# Nanobody mutations against an Ensifer response regulator

Target, a response regulator from Ensifer: MFVTEGRSVLVLEDEPIIALDLEELLAEAGFEIVQVFSACADAAAWLEANTPQLGILDPRVRDGFCTSIAQTLLERSVPFIVYSGQAPAPDDETSSVFSKGIFLTKPCRPDILLNAIATETLRTG

Starting nanobody, numbered sequentially along the chain: EVQLVESGGGTVQPGGSLRLSCEVSGTISSILFVGWDRQAPGKQRELVATIFGEKYSVYADSVKGRFAISRDKDKNTVYLEMNNLKPEDTAVYYCDVVREAGPKIPLEKSWGQGTQVTVSS

Backbone model:
């Protein structure tokens, strides 16, 4: 008998109220497991043993820019949403990696976030 | 693996209605969400409607208020009710699912062969 460990969403967010709102929305939308990290280092350690089904990433959190998290998700073909308080810079290295996900400026309405999730996951093939 | 069979397409006059069906079989417990997209000749596929869990339905702006997505209580059939159809709704409609294929495997997208909807006099 085996236990299936899928359906996780990786959330990289260091604002606790925003993280809580995301957890509630994702649970109501049918995502059973939400892994929230407020630091790149903690998310990186988790990814050594785990692969999420979806990422929602603030590109800059407590310990800096999390380019390596986005790169890891790309290498594993995991769709992600960039959920940021700032518009992307046009030509920096961080912008290049994160541009592979749909960019949303927070805050946004739940229907906008869910539509972005559907877009990224249903069309990434 | 998951199999998808779309049906219910056809030709209608402007202002008409159709109901599309998508029968889903196979490993249905792995399905995270289901939706419809469409592709008109010479255009890119666009999302039409998506159901997330039992609570959220989202729609493209071009179909809000005219289309309704729903699923059968047994969770094996998804419907798209299309009302007040317009010529710009003419397209092949595809049922899409996103499912988890396994703990270390990325989400898989599957879609059927499509069903043609034509709105013209």
């Amino acid at each position: 008998m085996f236990v299936t460990e899928g359906r996780s969403v990786l959330v990289l967010e260091d604002e606790p109220i925003i993280a809580l709102d995301l957890e509630e929305l994702l649970a109501e939308a049918g995502f059973e497991i939400v892994q929230v990290f407020s630091a790149c280092a903690d998310a990186a350690a988790w990814l050594e043993a785990n692969t999420p089904q979806l990422g929602i990433l603030d590109p800059r959190v407590r310990d800096g820019f999390c380019t390596s998290i986005a790169q890891t998700l790309l290498e594993r073909s995991v769709p992600f949403i960039v959920y940021s308080g700032q518009a992307p810079a046009p030509d920096d290295e961080t912008s290049s990696v994160f541009s592979k996900g749909i960019f949303l400026t927070k805050p946004c309405r739940p229907d906008i976030l869910l539509n972005a999730i559907a877009t990224e996951t249903l069309r990434t093939g | 693996e998951v199999q998808l069979v779309e049906s219910g397409g056809g030709t209608v006059q402007p202002g008409g209605s159709l109901r599309l069906s998508c029968e889903v079989s196979g490993t249905i417990s792995s399905i995270l969400f289901v939706g419809w997209d469409r592709q008109a000749p010479g255009k890119q596929r666009e999302l039409v409607a998506t159901i997330f869990g039992e609570k959220y339905s989202v729609y493209a702006d071009s179909v809000k208020g005219r289309f309704a997505i729903s699923r059968d209580k047994d969770k094996n059939t998804v419907y798209l009710e299309m009302n007040n159809l317009k010529p710009e709704d003419t397209a092949v409609y595809y049922c899409d699912v996103v499912r988890e294929a396994g703990p270390k495997i990325p989400l898989e997208k599957s879609w059927g062969q499509g069903t043609q909807v034509t709105v013209s006099s």

Every structure and binding outcome described here was predicted computationally, and none was measured.

## 1. Positions 50 and 106

Mutating threonine 50 to isoleucine in CDR2 and proline 106 to tyrosine in CDR3 weakened the modelled interaction. The original residues had rested on target Ala118 and Ser77, respectively. The variant could not be placed reliably, so the starting design remained the reference, the best design so far.

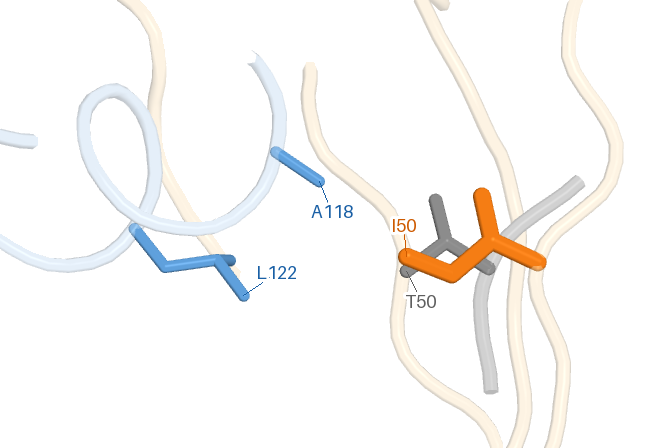
Threonine 50 to isoleucine near target Ala118 and Leu122, with the old side chain gray, the new one orange and target residues blue. In every panel, a dashed line is a polar contact in that particular model; a bond that most other predictions lack is treated as absent in the text.

## 2. Positions 29, 52 and 100

Predicted affinity fell with serine 29 to glutamate (CDR1), phenylalanine 52 to tyrosine (CDR2) and glutamate 100 to proline (CDR3). Ser29 and Glu100 had hydrogen-bonded around target Arg7, while Phe52 lay against target Ala29, Leu114, Ile117 and Ala118. A hydroxyl might suit that nonpolar patch poorly, but no dependable binding mode emerged and the mutations were not separated.

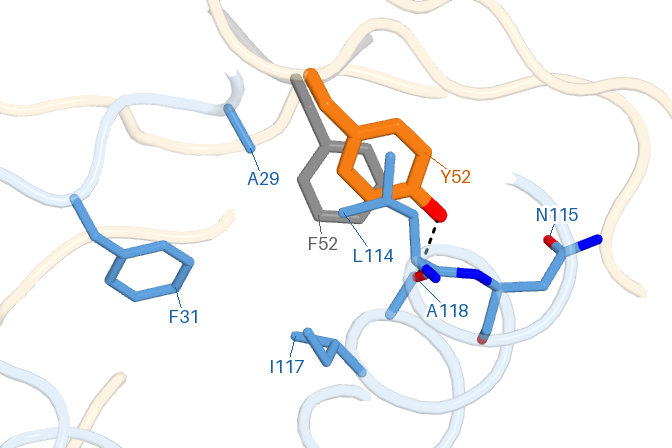
Phenylalanine 52 to tyrosine among target Ala29, Phe31, Leu114, Ile117 and Ala118.

## 3. Position 56

Changing tyrosine 56 to proline in CDR2 was predicted to weaken binding. Tyr56 had covered target Leu25, Glu28, Ala29 and Leu114 and hydrogen-bonded to Glu28. Proline has neither that reach nor a hydrogen-bond donor, which may explain why no convincing complex was found.

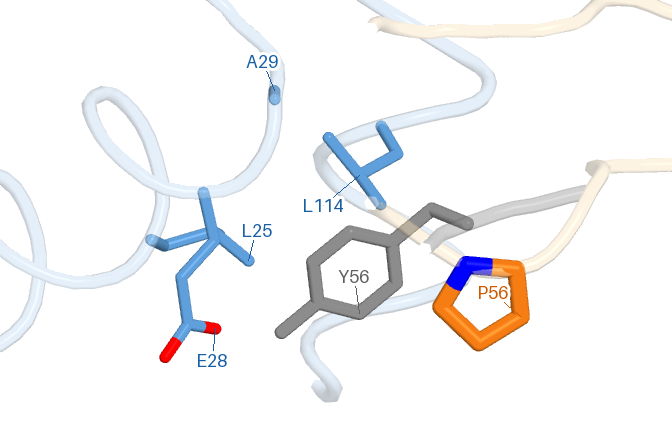
Tyrosine 56 to proline beside target Leu25, Glu28, Ala29 and Leu114.

## 4. Position 107

Leucine 107 to phenylalanine in CDR3 left predicted affinity essentially unchanged. The ring kept leucine's contact with target Gln53 and also reached Leu54 and Thr121. Binder Ser29 and Glu100 lost hydrogen bonds elsewhere, possibly offsetting the extra packing, and the reference stayed the same.

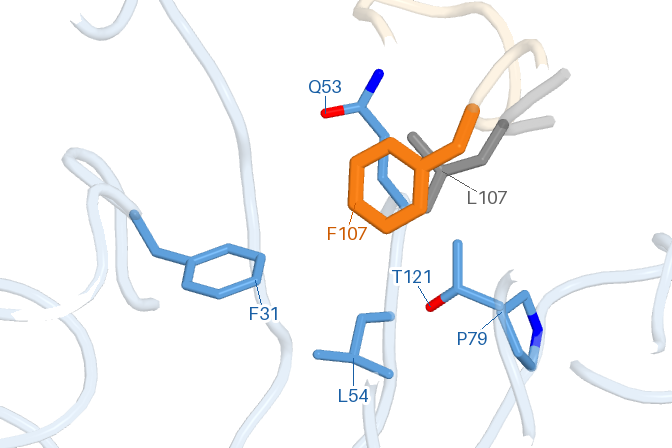
Leucine 107 to phenylalanine near target Gln53, Leu54 and Thr121.

## 5. Position 56

Tyrosine 56 to serine gave a predicted loss, with no reliable placement on the target. Serine retains a hydroxyl but is probably too short to replace the ring's packing on target Leu25 and Leu114.

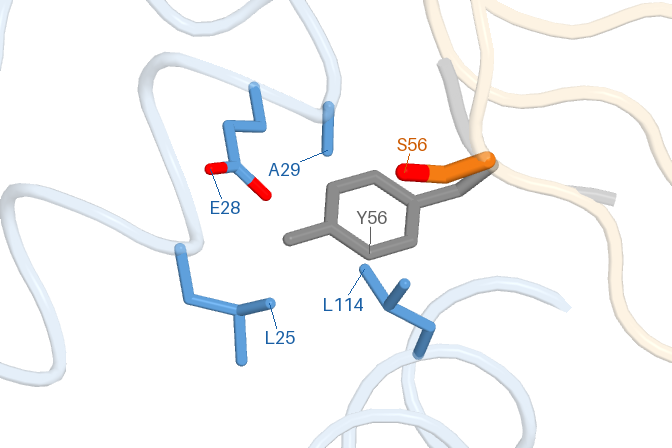
Tyrosine 56 to serine beside target Leu25, Glu28, Ala29 and Leu114.

## 6. Position 56

With tyrosine 56 to tryptophan, the modelled interaction became much stronger. Trp56 kept the contacts with target Leu25 and Leu114 and the hydrogen bond to Glu28, and exchanged Ala29 for Pro110. Together with the proline and serine results, this suggested that the site rewards a broad aromatic surface carrying a donor. The variant became the reference.

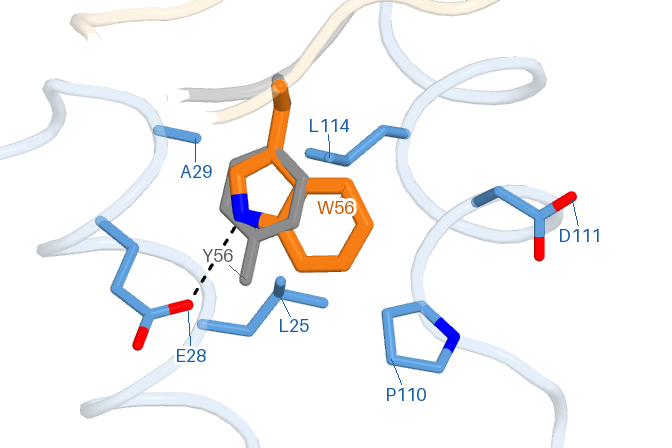
Tyrosine 56 to tryptophan among target Leu25, Glu28, Pro110 and Leu114.

## 7. Positions 32, 100 and 105

Predicted affinity rose with leucine 32 to isoleucine in CDR1, plus glutamate 100 to proline and isoleucine 105 to arginine in CDR3. Ile32 added target Phe31 to the existing Arg7 contact, and Pro100 stayed against target Gly6. Arg105 made a backbone hydrogen bond with target Gln53, which isoleucine had only grazed. All three were carried forward, although their contributions could not be separated.

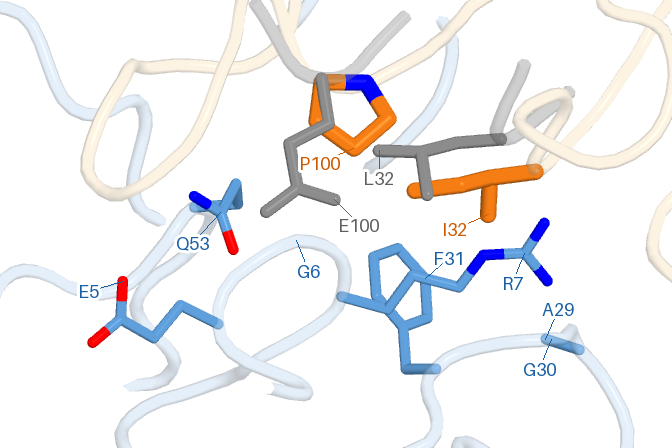
Leucine 32 to isoleucine and glutamate 100 to proline near target Gly6, Arg7 and Phe31.

## 8. Position 33

Phenylalanine 33 to leucine in CDR1 made little difference to predicted binding and was not kept. The smaller side chain held target Ala118 but let go of Thr121. Binder framework residue Leu47 picked up target Thr119 and Leu122, perhaps compensating.

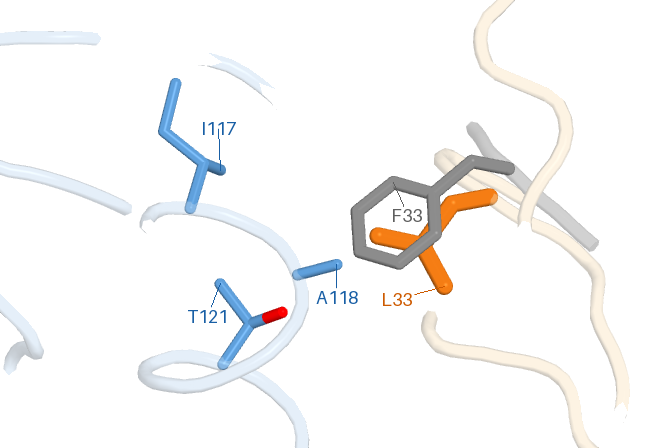
Phenylalanine 33 to leucine near target Ile117, Ala118 and Thr121.

## 9. Positions 30 and 58

Serine 30 to aspartate in CDR1 and valine 58 to alanine in CDR2 together lowered predicted affinity. Despite its complementary charge, Asp30 scarcely met target Arg7 and lost serine's backbone hydrogen bond to it. Ala58 touched target Asn115 instead of Asp111 and Leu114, while binder Tyr59 lost its hydrogen bond to Asn115. Either mutation could have been responsible.

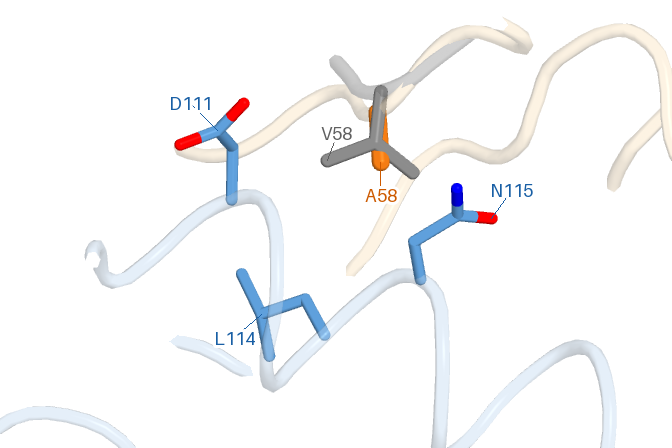
Valine 58 to alanine near target Asp111, Leu114 and Asn115.

## 10. Positions 30, 58 and 107

Combining serine 30 to arginine, valine 58 to tyrosine and leucine 107 to arginine produced a large predicted loss. The original residues had engaged target Arg7, Asp111 with Leu114, and Gln53 with Thr121, respectively. Repulsion from Arg7 or crowding by the larger side chains was plausible, but the modelled complex was too uncertain to tell.

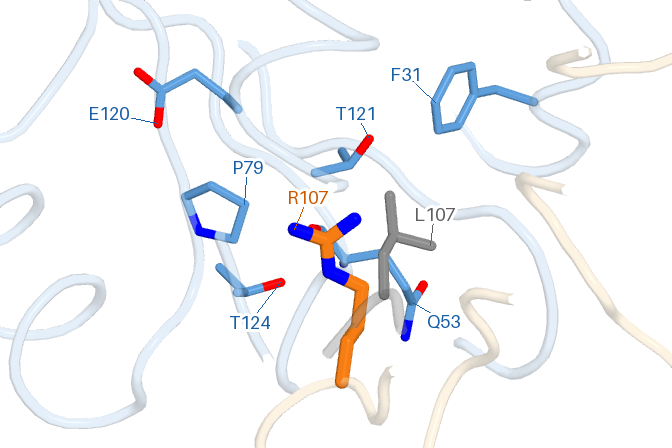
Leucine 107 to arginine near target Gln53, Pro79 and Thr121.

## 11. Position 101

Alanine 101 to glycine in CDR3 was predicted to strengthen binding and entered the reference. Neither residue touched the target consistently. Binder Pro106 gained packing on target Gln53 and Val78, while binder Arg105 lost its hydrogen bond to Gln53. Glycine's backbone freedom may have let the loop settle more favorably.

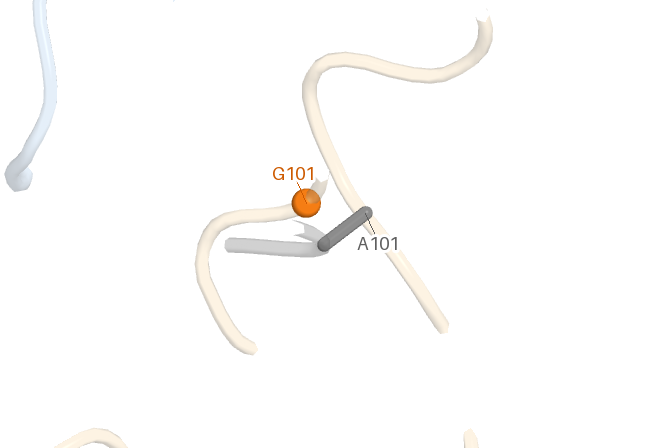
Alanine 101 to glycine, with no target residue close enough to be drawn.

## 12. Positions 30, 50 and 55

The modelled interaction weakened with serine 30 to threonine and, in CDR2, threonine 50 to proline and lysine 55 to serine. Thr30 moved into contact with target Arg7, and Pro50 remained on target Ala118. Ser55 lost lysine's salt bridge with target Glu28, and binder Trp56 lost its hydrogen bond to the same residue. Leaving that carboxylate without these partners was a plausible cause, though not an isolated one.

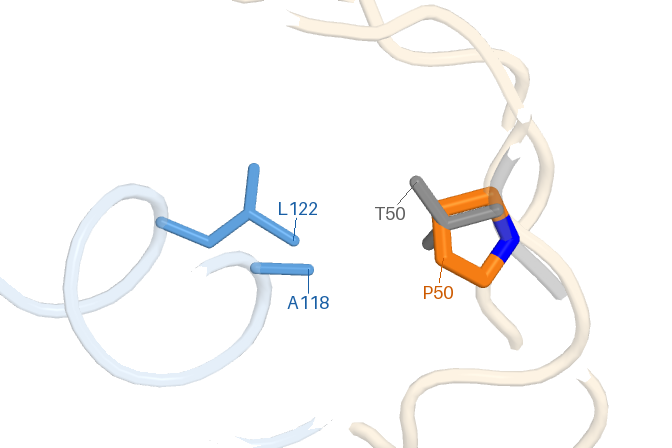
Threonine 50 to proline near target Ala118 and Leu122.

## 13. Position 50

Threonine 50 to leucine alone sharply reduced predicted affinity. Leucine still met target Ala118, and although binder Val58 lost target Asp111, the contacts did not explain so large a drop. The isoleucine and proline variants had also been predicted losses, albeit alongside other mutations, so threonine's compact shape or hydroxyl may matter here.

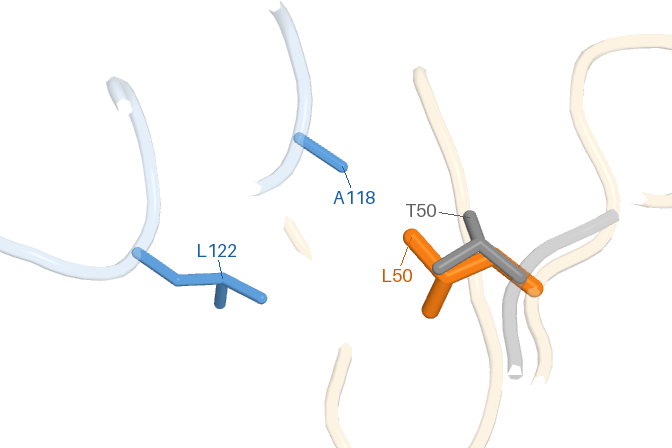
Threonine 50 to leucine near target Ala118 and Leu122.

## 14. Positions 32 and 96

Isoleucine 32 to methionine in CDR1, with aspartate 96 to valine in CDR3, yielded a predicted gain. Met32 kept target Arg7 and Phe31 and traded Gly30 for Gln53. Val96 packed against target Leu122, which aspartate had hardly reached, and binder Phe52 gained target Phe31. A nonpolar neighbor probably suited Leu122 better than a charge, but credit belonged to the pair, and both joined the reference.

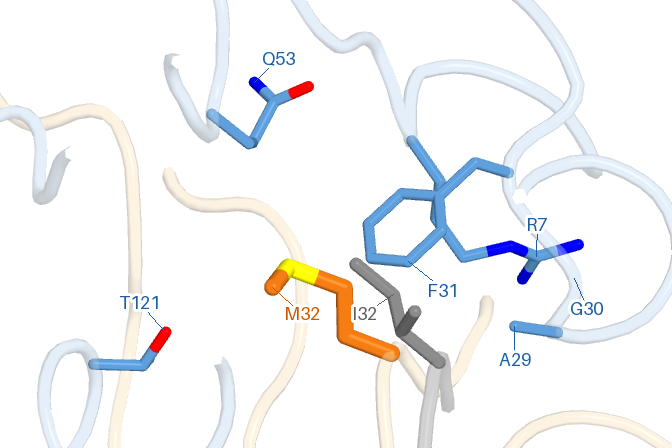
Isoleucine 32 to methionine among target Arg7, Phe31 and Gln53.

## 15. Position 31

Isoleucine 31 to lysine in CDR1 made the modelled interaction far weaker. Ile31 had hydrogen-bonded through its backbone to target Arg7, and the variant had no trustworthy bound position. A positive charge beside that arginine, or the loss of a hydrophobic side chain supporting the loop, could have been the cause.

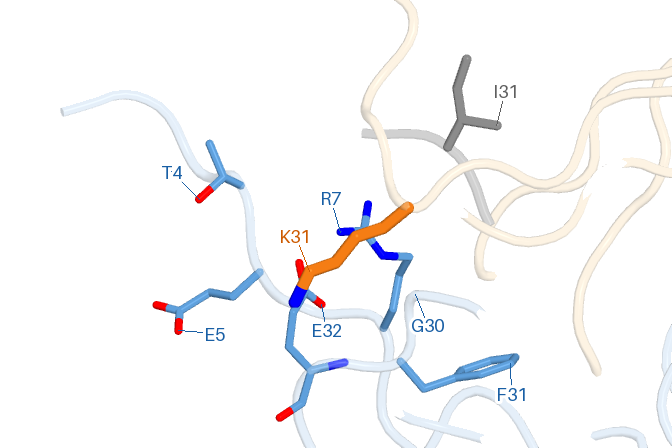
Isoleucine 31 to lysine, laid onto the earlier design's pose, near target Glu5, Arg7 and Phe31.

## 16. Position 107

Leucine 107 to phenylalanine, applied to the current reference, was predicted to weaken binding. The ring kept target Gln53 and Pro79 and added Thr121. However, binder Val98 lost target Thr121, Phe33 lost Leu122, and Pro100 lost Gln53. As in step 4, extra contact here seemed to come at the expense of contacts elsewhere.

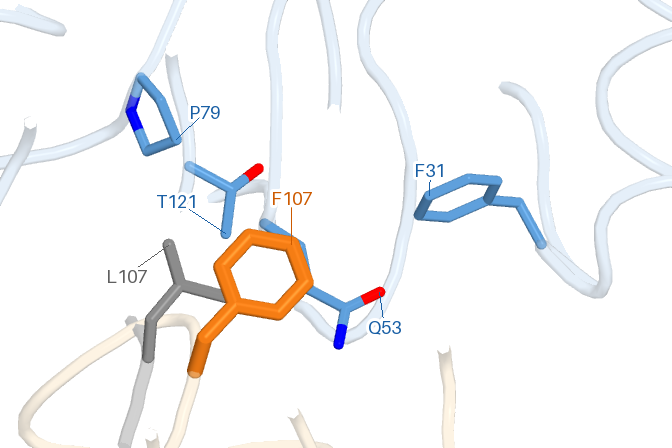
Leucine 107 to phenylalanine near target Gln53, Pro79 and Thr121.

## Final design and target preferences

The best design came from step 14, with a confidently modelled interface and far stronger predicted binding than the start. It carried the new residues Met32, Trp56, Val96, Pro100, Gly101 and Arg105.

Final sequence: EVQLVESGGGTVQPGGSLRLSCEVSGTISSIMFVGWDRQAPGKQRELVATIFGEKWSVYADSVKGRFAISRDKDKNTVYLEMNNLKPEDTAVYYCVVVRPGGPKRPLEKSWGQGTQVTVSS

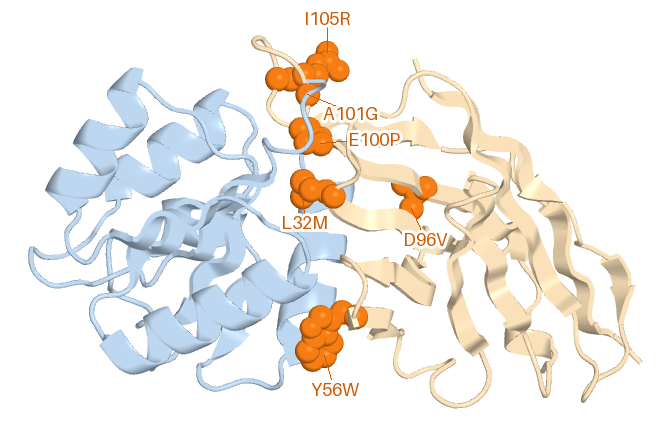
The final complex, with the target pale blue, the binder pale orange and side chains that differ from the start as orange spheres.

The predictions favored a largely nonpolar interface with a few polar anchors. The clearest preference was for a large aromatic donor at binder position 56, covering target Leu25, Pro110 and Leu114 while bonding to Glu28, which also paired with binder Lys55. Hydrophobic binder residues Phe33, Phe52, Val58, Val96 and Val98 lined the target helix from Leu114 to Leu122, and leucine was tolerated at 33. Binder Ser30, Ile31 and Met32 held target Arg7 through hydrogen bonds and packing, while glycine at 101 appeared to help CDR3 fit around target Gln53.

The predictions disfavored small residues at binder position 56, leucine in place of Thr50 and lysine at 31, and phenylalanine at 107 brought no benefit. Replacing binder Ser30, Phe52, Lys55 or Val58 also accompanied predicted losses, but only in combinations, so the case for keeping each was less certain.